# Interface mutations in a minibinder for a winged helix DNA-binding protein

The target was a winged helix DNA-binding protein from a Bacillota bacterium, or possibly one domain of it.

Target sequence: MEISEAQLLKLLWAIPRLKFELLDGFWKQESARLLNKSQERTLLAVKMHGDKCMTELSKFTGVEKGSFTHIVDTLEKMDYLWRKPDVADKRKTILKLTAKGKAYVKELDAAIRKYYSDKFSVLSAAEREQFFHACNTIISLMGKILY

Starting minibinder sequence: SSYADQQIALTLLQIDSVLENNGPSEEARIEVQQQIDEMFAEVRELRRRARANAGDDDDAVDAADDLDNEEMEILFKYQDKILPILLPIIAASQ

The predicted pose of the binder on its target:
Amino acid sequence: MEISEAQLLKLLWAIPRLKFELLDGFWKQESARLLNKSQERTLLAVKMHGDKCMTELSKFTGVEKGSFTHIVDTLEKMDYLWRKPDVADKRKTILKLTAKGKAYVKELDAAIRKYYSDKFSVLSAAEREQFFHACNTIISLMGKILY
Amino acid sequence: SSYADQQIALTLLQIDSVLENNGPSEEARIEVQQQIDEMFAEVRELRRRARANAGDDDDAVDAADDLDNEEMEILFKYQDKILPILLPIIAASQ
């Protein structure tokens, strides 16, 4: 069967919404933490993609390269991260977390996990299983669609 | 342009495509256009308030992200209002 125009419209409108209303919800709430959203997302990107250069990390955060460099400069001055040259390509810069940065990210990760655990607590165990099963199905089928 | 501007433009193109492909009544076209006009009125007011509060903000990246997120929330609100108008139009033309 062909995909109906209605199915396509619902799909195209739902995916950005899922991202902005559910996946990004942690940073919409009020915070007493020291660093702002862009700084926190940068530290998380360094933790998750620590082998990537600054240019690649900028893409993961979605921040323009000039603005990303300013964020990194500030975090380096605050002793959350440091720069080193990539051994394989000296034109590239690798970012590393300091001990202070690792400690901050550990607390941030715990706060994120608590936020989403609370968020999903409105679902029954069966509903949570159904939700994440559907997520796995989408991920698997995207692999086939995108080749 | 901002991410929200791009998503609004895409939404408008998708609305236009549905209306072109399915030939809705004049009443339905007016109702859809009214929702679009209201959406832009809310976006303009949001931008007005953001400018009034900003001053010389050194955290420009976060301020831009926050405005983008608020504009996306307005877009989603109006998508919710417009979709029920579009779905019957599509169904009637099958």

All structures and binding effects below were predicted computationally, and none was measured.

## Design 1: D62P + D66Y + I90L

In the starting binder, the initial reference, all three positions lay in helix 3. Asp62 hydrogen-bonded to target Asn36, Ser38 and the Lys37–Ser38 backbone, Asp66 formed a salt bridge with target Lys37, and Ile90 rested against target Glu5 and Ala6.

The combination was predicted to be severely damaging, and no reliable binding mode emerged. Losing both carboxylates probably undid the polar attachment around target Lys37, and proline can distort a helix, although no mutation was isolated.

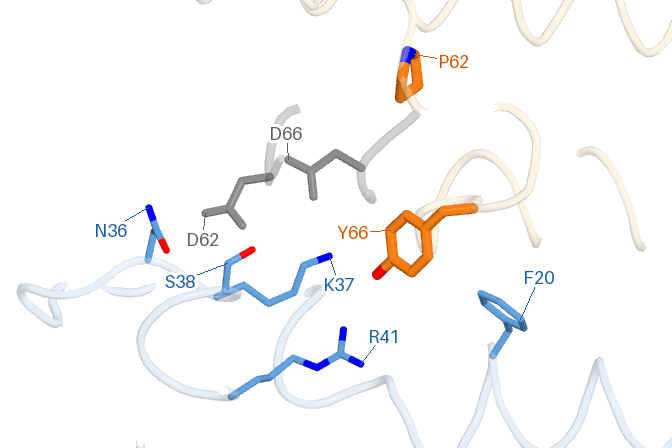
D62P + D66Y, overlaid on the reference pose near target Asn36, Lys37 and Ser38, with old side chains gray, new ones orange and target residues blue. In every panel, a dashed line is a polar contact in that particular model; the description keeps to bonds found in a majority of the models.

## Design 2: Q14F + Q79S + L86F

Binder Gln14, in helix 1, touched target Leu12 and hydrogen-bonded to Trp13. In helix 3, Gln79 lay against target Trp13 and Leu86 against target Leu9.

These mutations were predicted to be highly damaging together, leaving the binder's placement uncertain. Phenylalanine cannot reproduce the glutamine hydrogen bond, and the added rings may have crowded the patch, but the individual effects were unresolved.

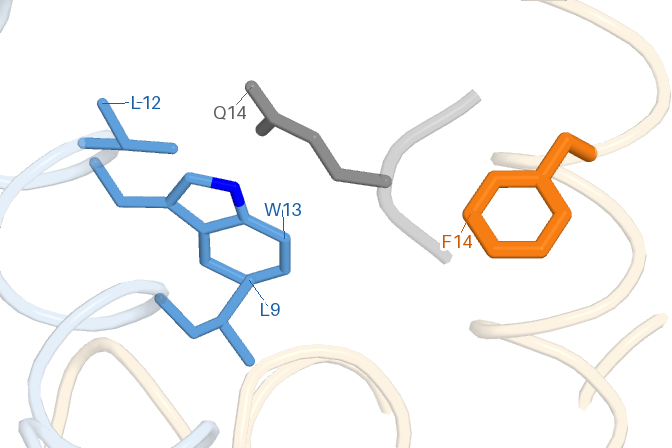
Q14F, overlaid on the reference pose beside target Leu9, Leu12 and Trp13.

## Design 3: F76M

Phe76, midway along binder helix 3, contacted target Pro16, Arg17, Phe20 and Glu21.

Methionine was predicted to be damaging, and the complex could not be modelled reliably. Although hydrophobic, its flexible, unbranched side chain may have filled this site less firmly than the ring.

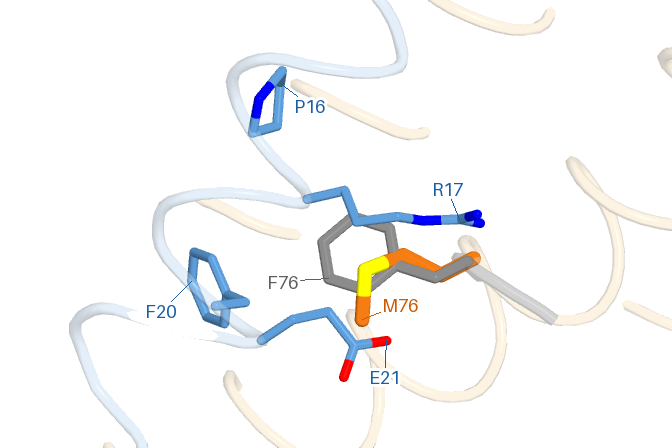
F76M with target Pro16, Arg17, Phe20 and Glu21.

## Design 4: N21R + N22R + Q79W

Binder Asn21 and Asn22, in helix 1, both hydrogen-bonded to target Glu5, while Gln79 touched target Trp13.

A strongly damaging effect was predicted, with no dependable docking arrangement. Arginine could in principle pair with glutamate, but may have been too long to replace the asparagines here. The bulk of tryptophan at position 79 was another possible cause.

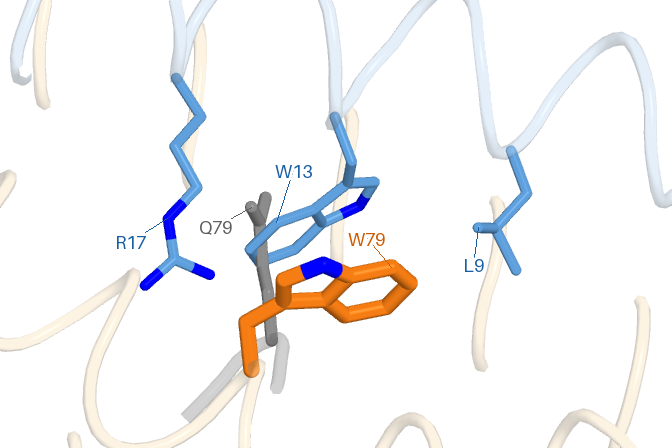
Q79W with target Leu9, Trp13 and Arg17.

## Design 5: Q79L

This design changed only binder Gln79, a neighbor of the target Trp13 ring.

Leucine was predicted to be severely damaging, and no credible complex was obtained. Greater hydrophobicity beside an aromatic residue was therefore not enough. Glutamine's shape or polar amide may have mattered, though its contact with the ring did not explain so large an effect.

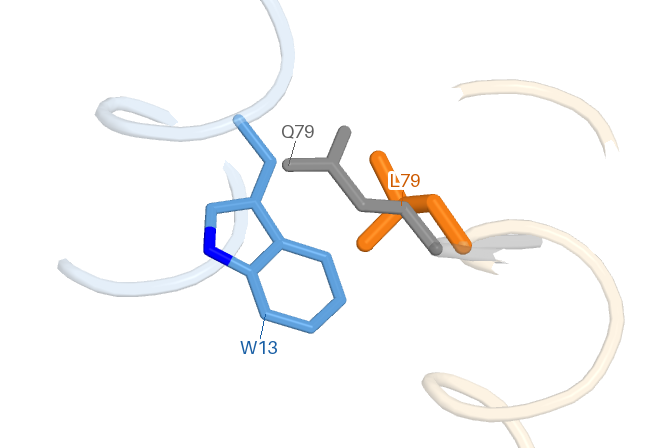
Q79L, overlaid on the reference pose beside target Trp13.

## Design 6: D65W

Asp65, early in binder helix 3, only grazed target Lys37 and Arg41.

Tryptophan was predicted to be advantageous, and this design became the reference. Trp65 contacted target Trp27, Lys28, Lys37 and Arg41. Elsewhere, binder Asp59 gained a hydrogen bond to target Asn36 and binder Val61 reached target Ser38, while binder Phe76 lost contact with target Glu21. The indole probably covered surface that aspartate had left unused, since an aromatic ring suits both the aliphatic stems and the positive ends of lysine and arginine.

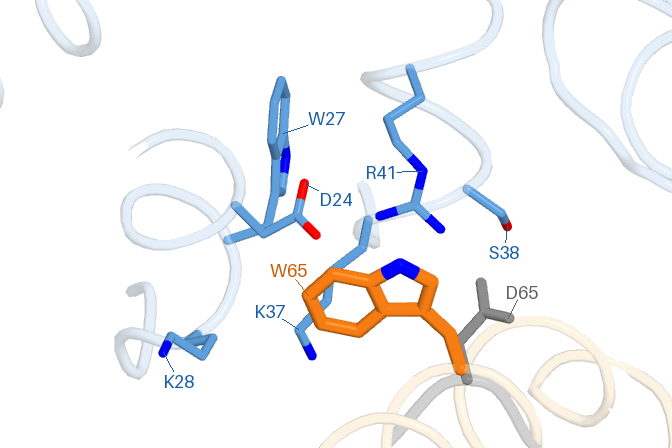
D65W with target Trp27, Lys28, Lys37 and Arg41.

## Design 7: F76L

In the new reference, binder Phe76 lay against target Pro16, Arg17 and Phe20.

Leucine was predicted to be tolerated, with little overall change, and was not adopted at this stage. Leu76 touched target Arg17, Phe20 and Glu21, but not Pro16, and made a backbone hydrogen bond to Arg17. Binder Asp58 also gained a hydrogen bond to target His70. Aromaticity thus seemed dispensable, with branched leucine perhaps providing a firmer fit than methionine.

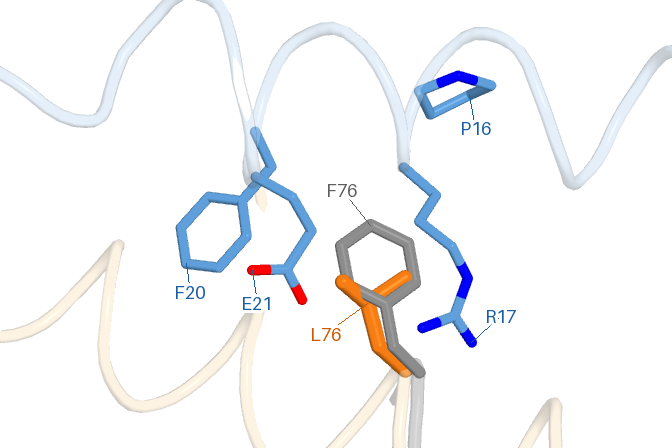
F76L with target Pro16, Arg17, Phe20 and Glu21.

## Design 8: D58S + D62E + L83F

Asp58, in the binder loop before helix 3, made marginal contact with target Asn36 and His70. Binder Asp62 hydrogen-bonded to target Ser38 and the Lys37–Ser38 backbone, and binder Leu83 met target Leu9 and Trp13.

The set was predicted to be highly damaging. The binder shifted, and Ser58 had no persistent partner. Glu62 kept the bonds to target Ser38 but lost Lys37, while Phe83 additionally reached target Lys10. Binder Asp59 and Val61 also lost their target contacts. Either enlarged side chain could have displaced the helix.

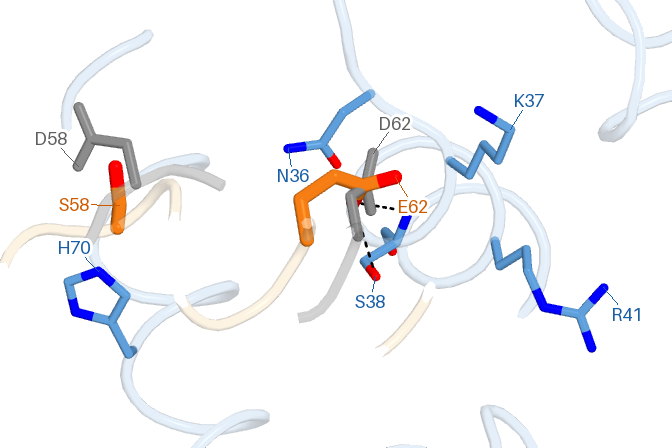
D58S + D62E with target Asn36, Lys37, Ser38 and His70.

## Design 9: L46V

Leu46, in binder helix 2, had no sustained contact with the target.

The prediction was essentially neutral, and the reference was retained. Val46 also stayed clear of the target, which probably explained why the smaller side chain was tolerated.

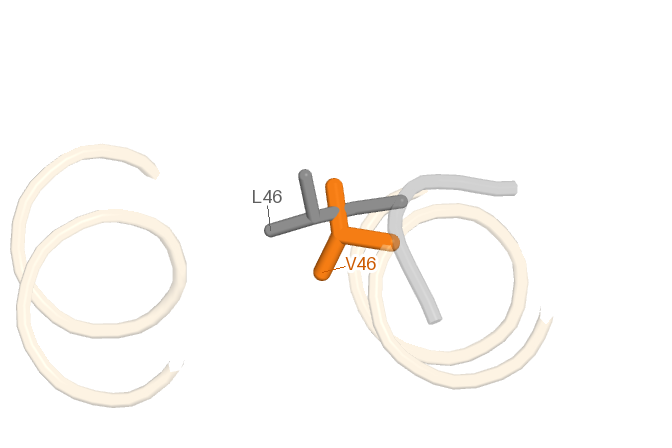
L46V, with no target residue near enough to be drawn.

## Design 10: V18I + N69G + F76H

Val18, in binder helix 1, brushed target Glu5 and Leu9. Binder Asn69 and Phe76 both contacted target Phe20, with Phe76 also touching Pro16 and Arg17.

Together, the mutations were predicted to be damaging. The binder adopted a different pose, with Ile18 against target Ile139 and Met142, His76 hydrogen-bonded to target Glu5, and Gly69 out of contact. Removing one side chain and making another polar may have weakened the fit around target Phe20.

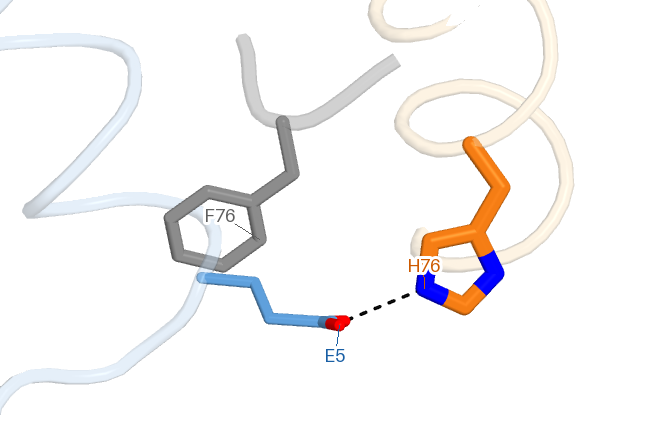
F76H beside target Glu5, with the reference binder overlaid on the new pose.

## Design 11: N69D

Binder Asn69, in helix 3, rested against target Phe20.

Aspartate, despite its similar size, was predicted to be damaging. It only skimmed target Phe20, Lys28 and Lys37. Binder Phe76 regained target Glu21, but binder Asp59 lost its bond to target Asn36, and binder Val61 lost target Ser38 and Val63. A carboxylate probably suited the aromatic surface poorly, and no salt bridge to either lysine compensated.

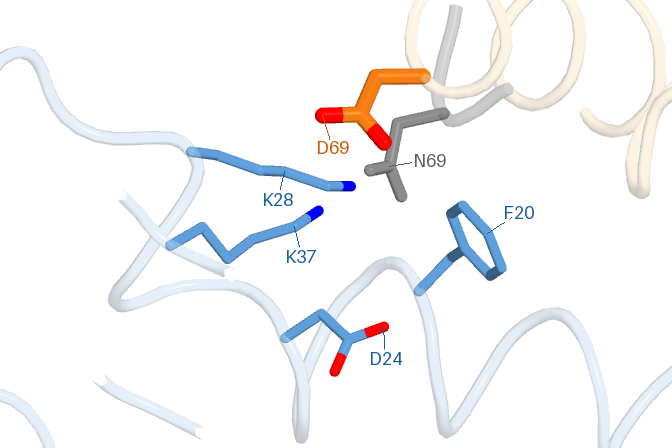
N69D with target Phe20, Asp24, Lys28 and Lys37.

## Design 12: I82L

Ile82, in binder helix 3, made only light contact with target Trp13.

Leucine was predicted to be tolerated but brought no clear gain, so it was not kept. Leu82 lay more fully against the target ring, suggesting that this position could accommodate either branched shape.

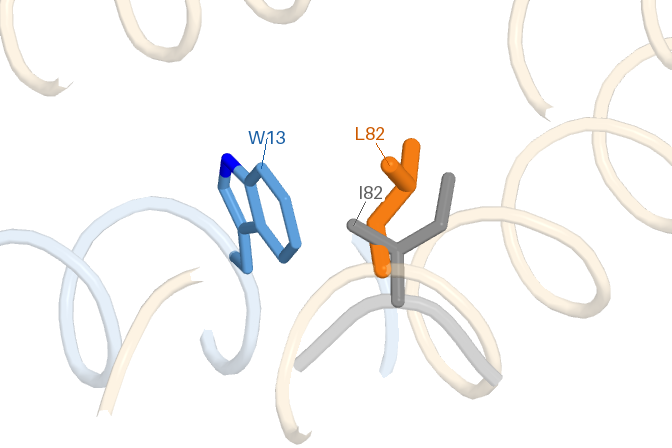
I82L beside target Trp13.

## Design 13: Q79K

Binder Gln79 still lay against target Trp13 in the reference.

The predicted effect of lysine was severely damaging, and the binder had no well-defined position. Positive charge near target Arg17 may have been unfavorable, but could not account for the similar result with leucine. Together, the two single mutations suggested a specific preference for glutamine.

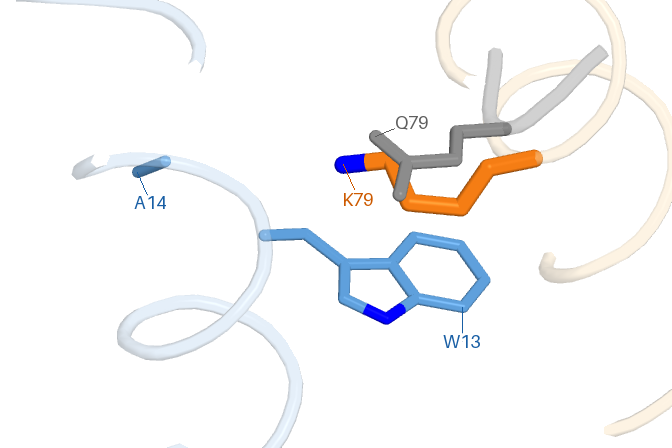
Q79K, overlaid on the reference pose near target Trp13 and Ala14.

## Design 14: I15L

Ile15 contacted target Trp13 from binder helix 1.

This conservative exchange was predicted to be highly damaging and yielded no trustworthy complex. Moving the side-chain branch may have spoiled the fit against the indole or within the binder's own helices. The same exchange had been tolerated at position 82, so its effect appeared to depend on the local geometry.

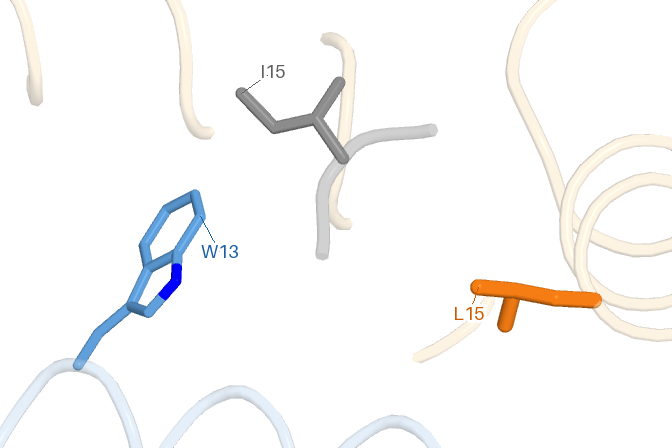
I15L, overlaid on the reference pose beside target Trp13.

## Design 15: Q14K + D58N + V61L

Binder Gln14 touched target Leu12 and hydrogen-bonded to Trp13. Binder Asp58 lay loosely near target Asn36 and His70, and binder Val61 contacted target Ser38 and Val63.

The three mutations were predicted to be damaging in combination. Lys14 touched target Leu9 and lacked the hydrogen bond, Asn58 made no lasting contact, and Leu61 met target Ser67 and Ile71 instead. The new contacts apparently did not make up for those lost, although the cost could not be assigned to one mutation.

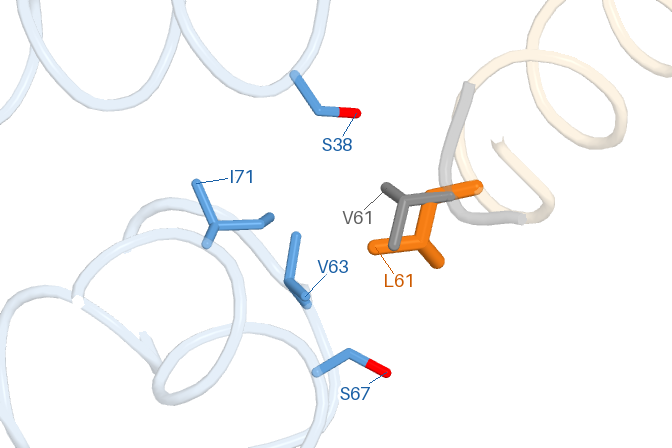
V61L with target Ser38, Val63, Ser67 and Ile71.

## Design 16: F76S

Binder Phe76 covered a site formed by target Pro16, Arg17 and Phe20.

Serine was predicted to be strongly damaging, and the binding mode became indeterminate. A small polar side chain probably left this surface uncovered. Along with the earlier variants, this pointed to a need for well-shaped hydrophobic bulk.

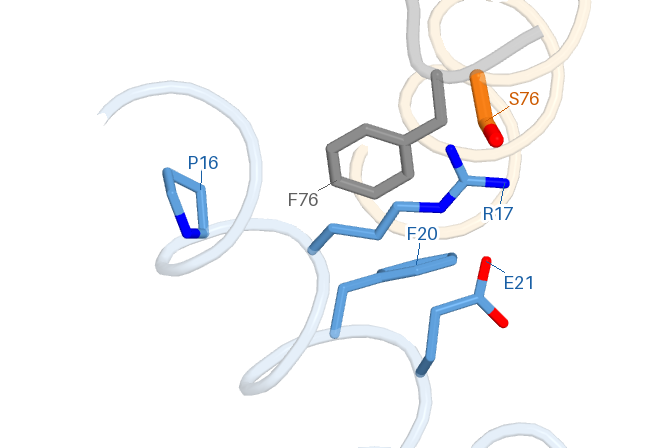
F76S, overlaid on the reference pose near target Pro16, Arg17, Phe20 and Glu21.

## Design 17: S1M + D59N + F76L

Ser1, at the binder's N terminus, had no regular target contact. Binder loop residue Asp59 hydrogen-bonded to target Asn36, and binder Phe76 touched target Pro16, Arg17 and Phe20.

This combination was predicted to be advantageous and became the reference. Met1 remained out of contact, Asn59 preserved the hydrogen bond, and Leu76 reproduced its contacts from design 7. Binder Trp65 gained target Ser38 and Val63 while losing Trp27. F76L alone had been neutral, so the gain probably involved another mutation or their joint effect. Removing a charge from the acidic loop may have helped, but the contacts did not establish a cause.

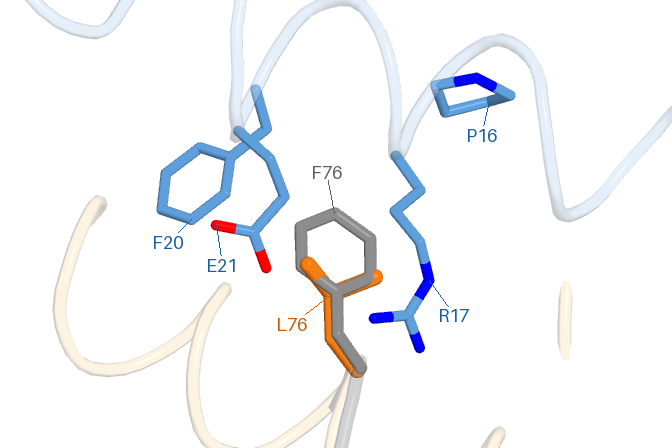
F76L with target Pro16, Arg17, Phe20 and Glu21.

## Design 18: V18E + D66N + E73K

Binder Val18 lightly touched target Glu5 and Leu9, and binder Asp66 formed a salt bridge with target Lys37. Binder Glu73 contacted target Phe20 and paired with Lys28, while lying near the like-charged Glu21.

The mutations were predicted to be severely damaging, with no reliable complex, and were not adopted. They removed the acidic partners of both target lysines and introduced an acid near target Glu5. These changes probably outweighed any relief of repulsion at target Glu21.

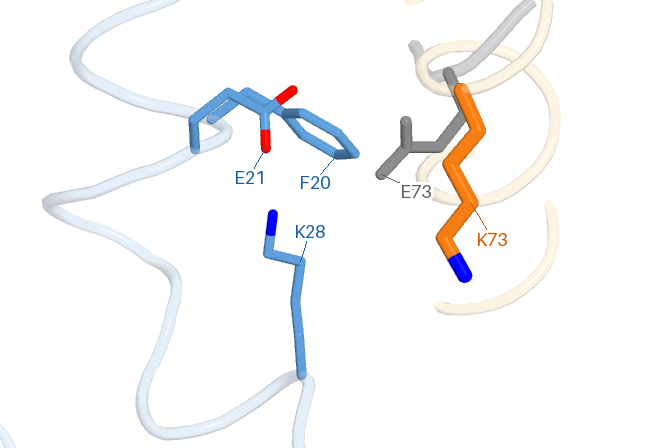
E73K with target Phe20, Glu21 and Lys28.

## Final design and target preferences

Design 17 was the best overall, carrying S1M + D59N + D65W + F76L. It was predicted to bind far better than the starting minibinder, with a confidently modelled interface.

Final sequence: MSYADQQIALTLLQIDSVLENNGPSEEARIEVQQQIDEMFAEVRELRRRARANAGDDDNAVDAAWDLDNEEMEILLKYQDKILPILLPIIAASQ

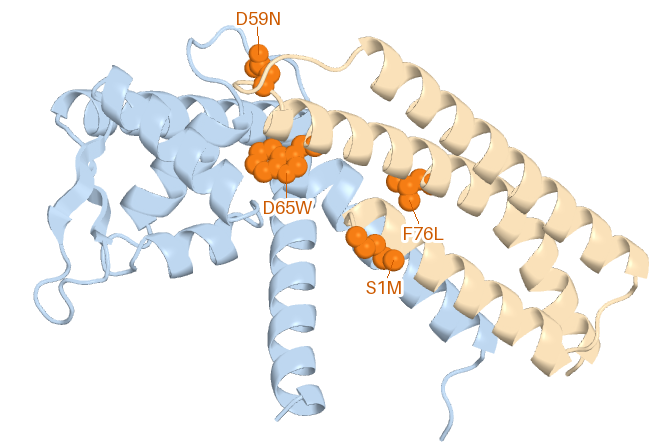
The final complex, with the target pale blue, the binder pale orange and side chains that differ from the start as orange spheres.

Around target Leu9 and Trp13, the predictions favored a precise fit from binder helices 1 and 3. Binder Ile15 and Gln79 were especially sensitive, whereas position 82 accepted isoleucine or leucine. Binder Leu83, Leu86, Leu87 and Ile90 extended the hydrophobic contact along this target helix. Binder Gln14 hydrogen-bonded to target Trp13, and binder Asn21 and Asn22 to target Glu5.

Near target Arg17 and Phe20, the predictions favored leucine or phenylalanine at binder position 76 and neutral asparagine at 69. Beside target Lys37 and Arg41, they favored tryptophan at 65, the only mutation that was advantageous by itself. They also supported keeping binder Asp62 at the target Lys37–Ser38 backbone, and Asp66 and Glu73 opposite target Lys37 and Lys28, although these were changed only in combinations. The salt bridge from binder Asp80 to target Arg17 was not tested.

The predictions argued against leucine at binder position 15, aspartate at 69, methionine or serine at 76, and replacing Gln79. Overall, they favored filling underused surface while preserving the existing hydrogen bonds, charge pairs and close fit around target Trp13.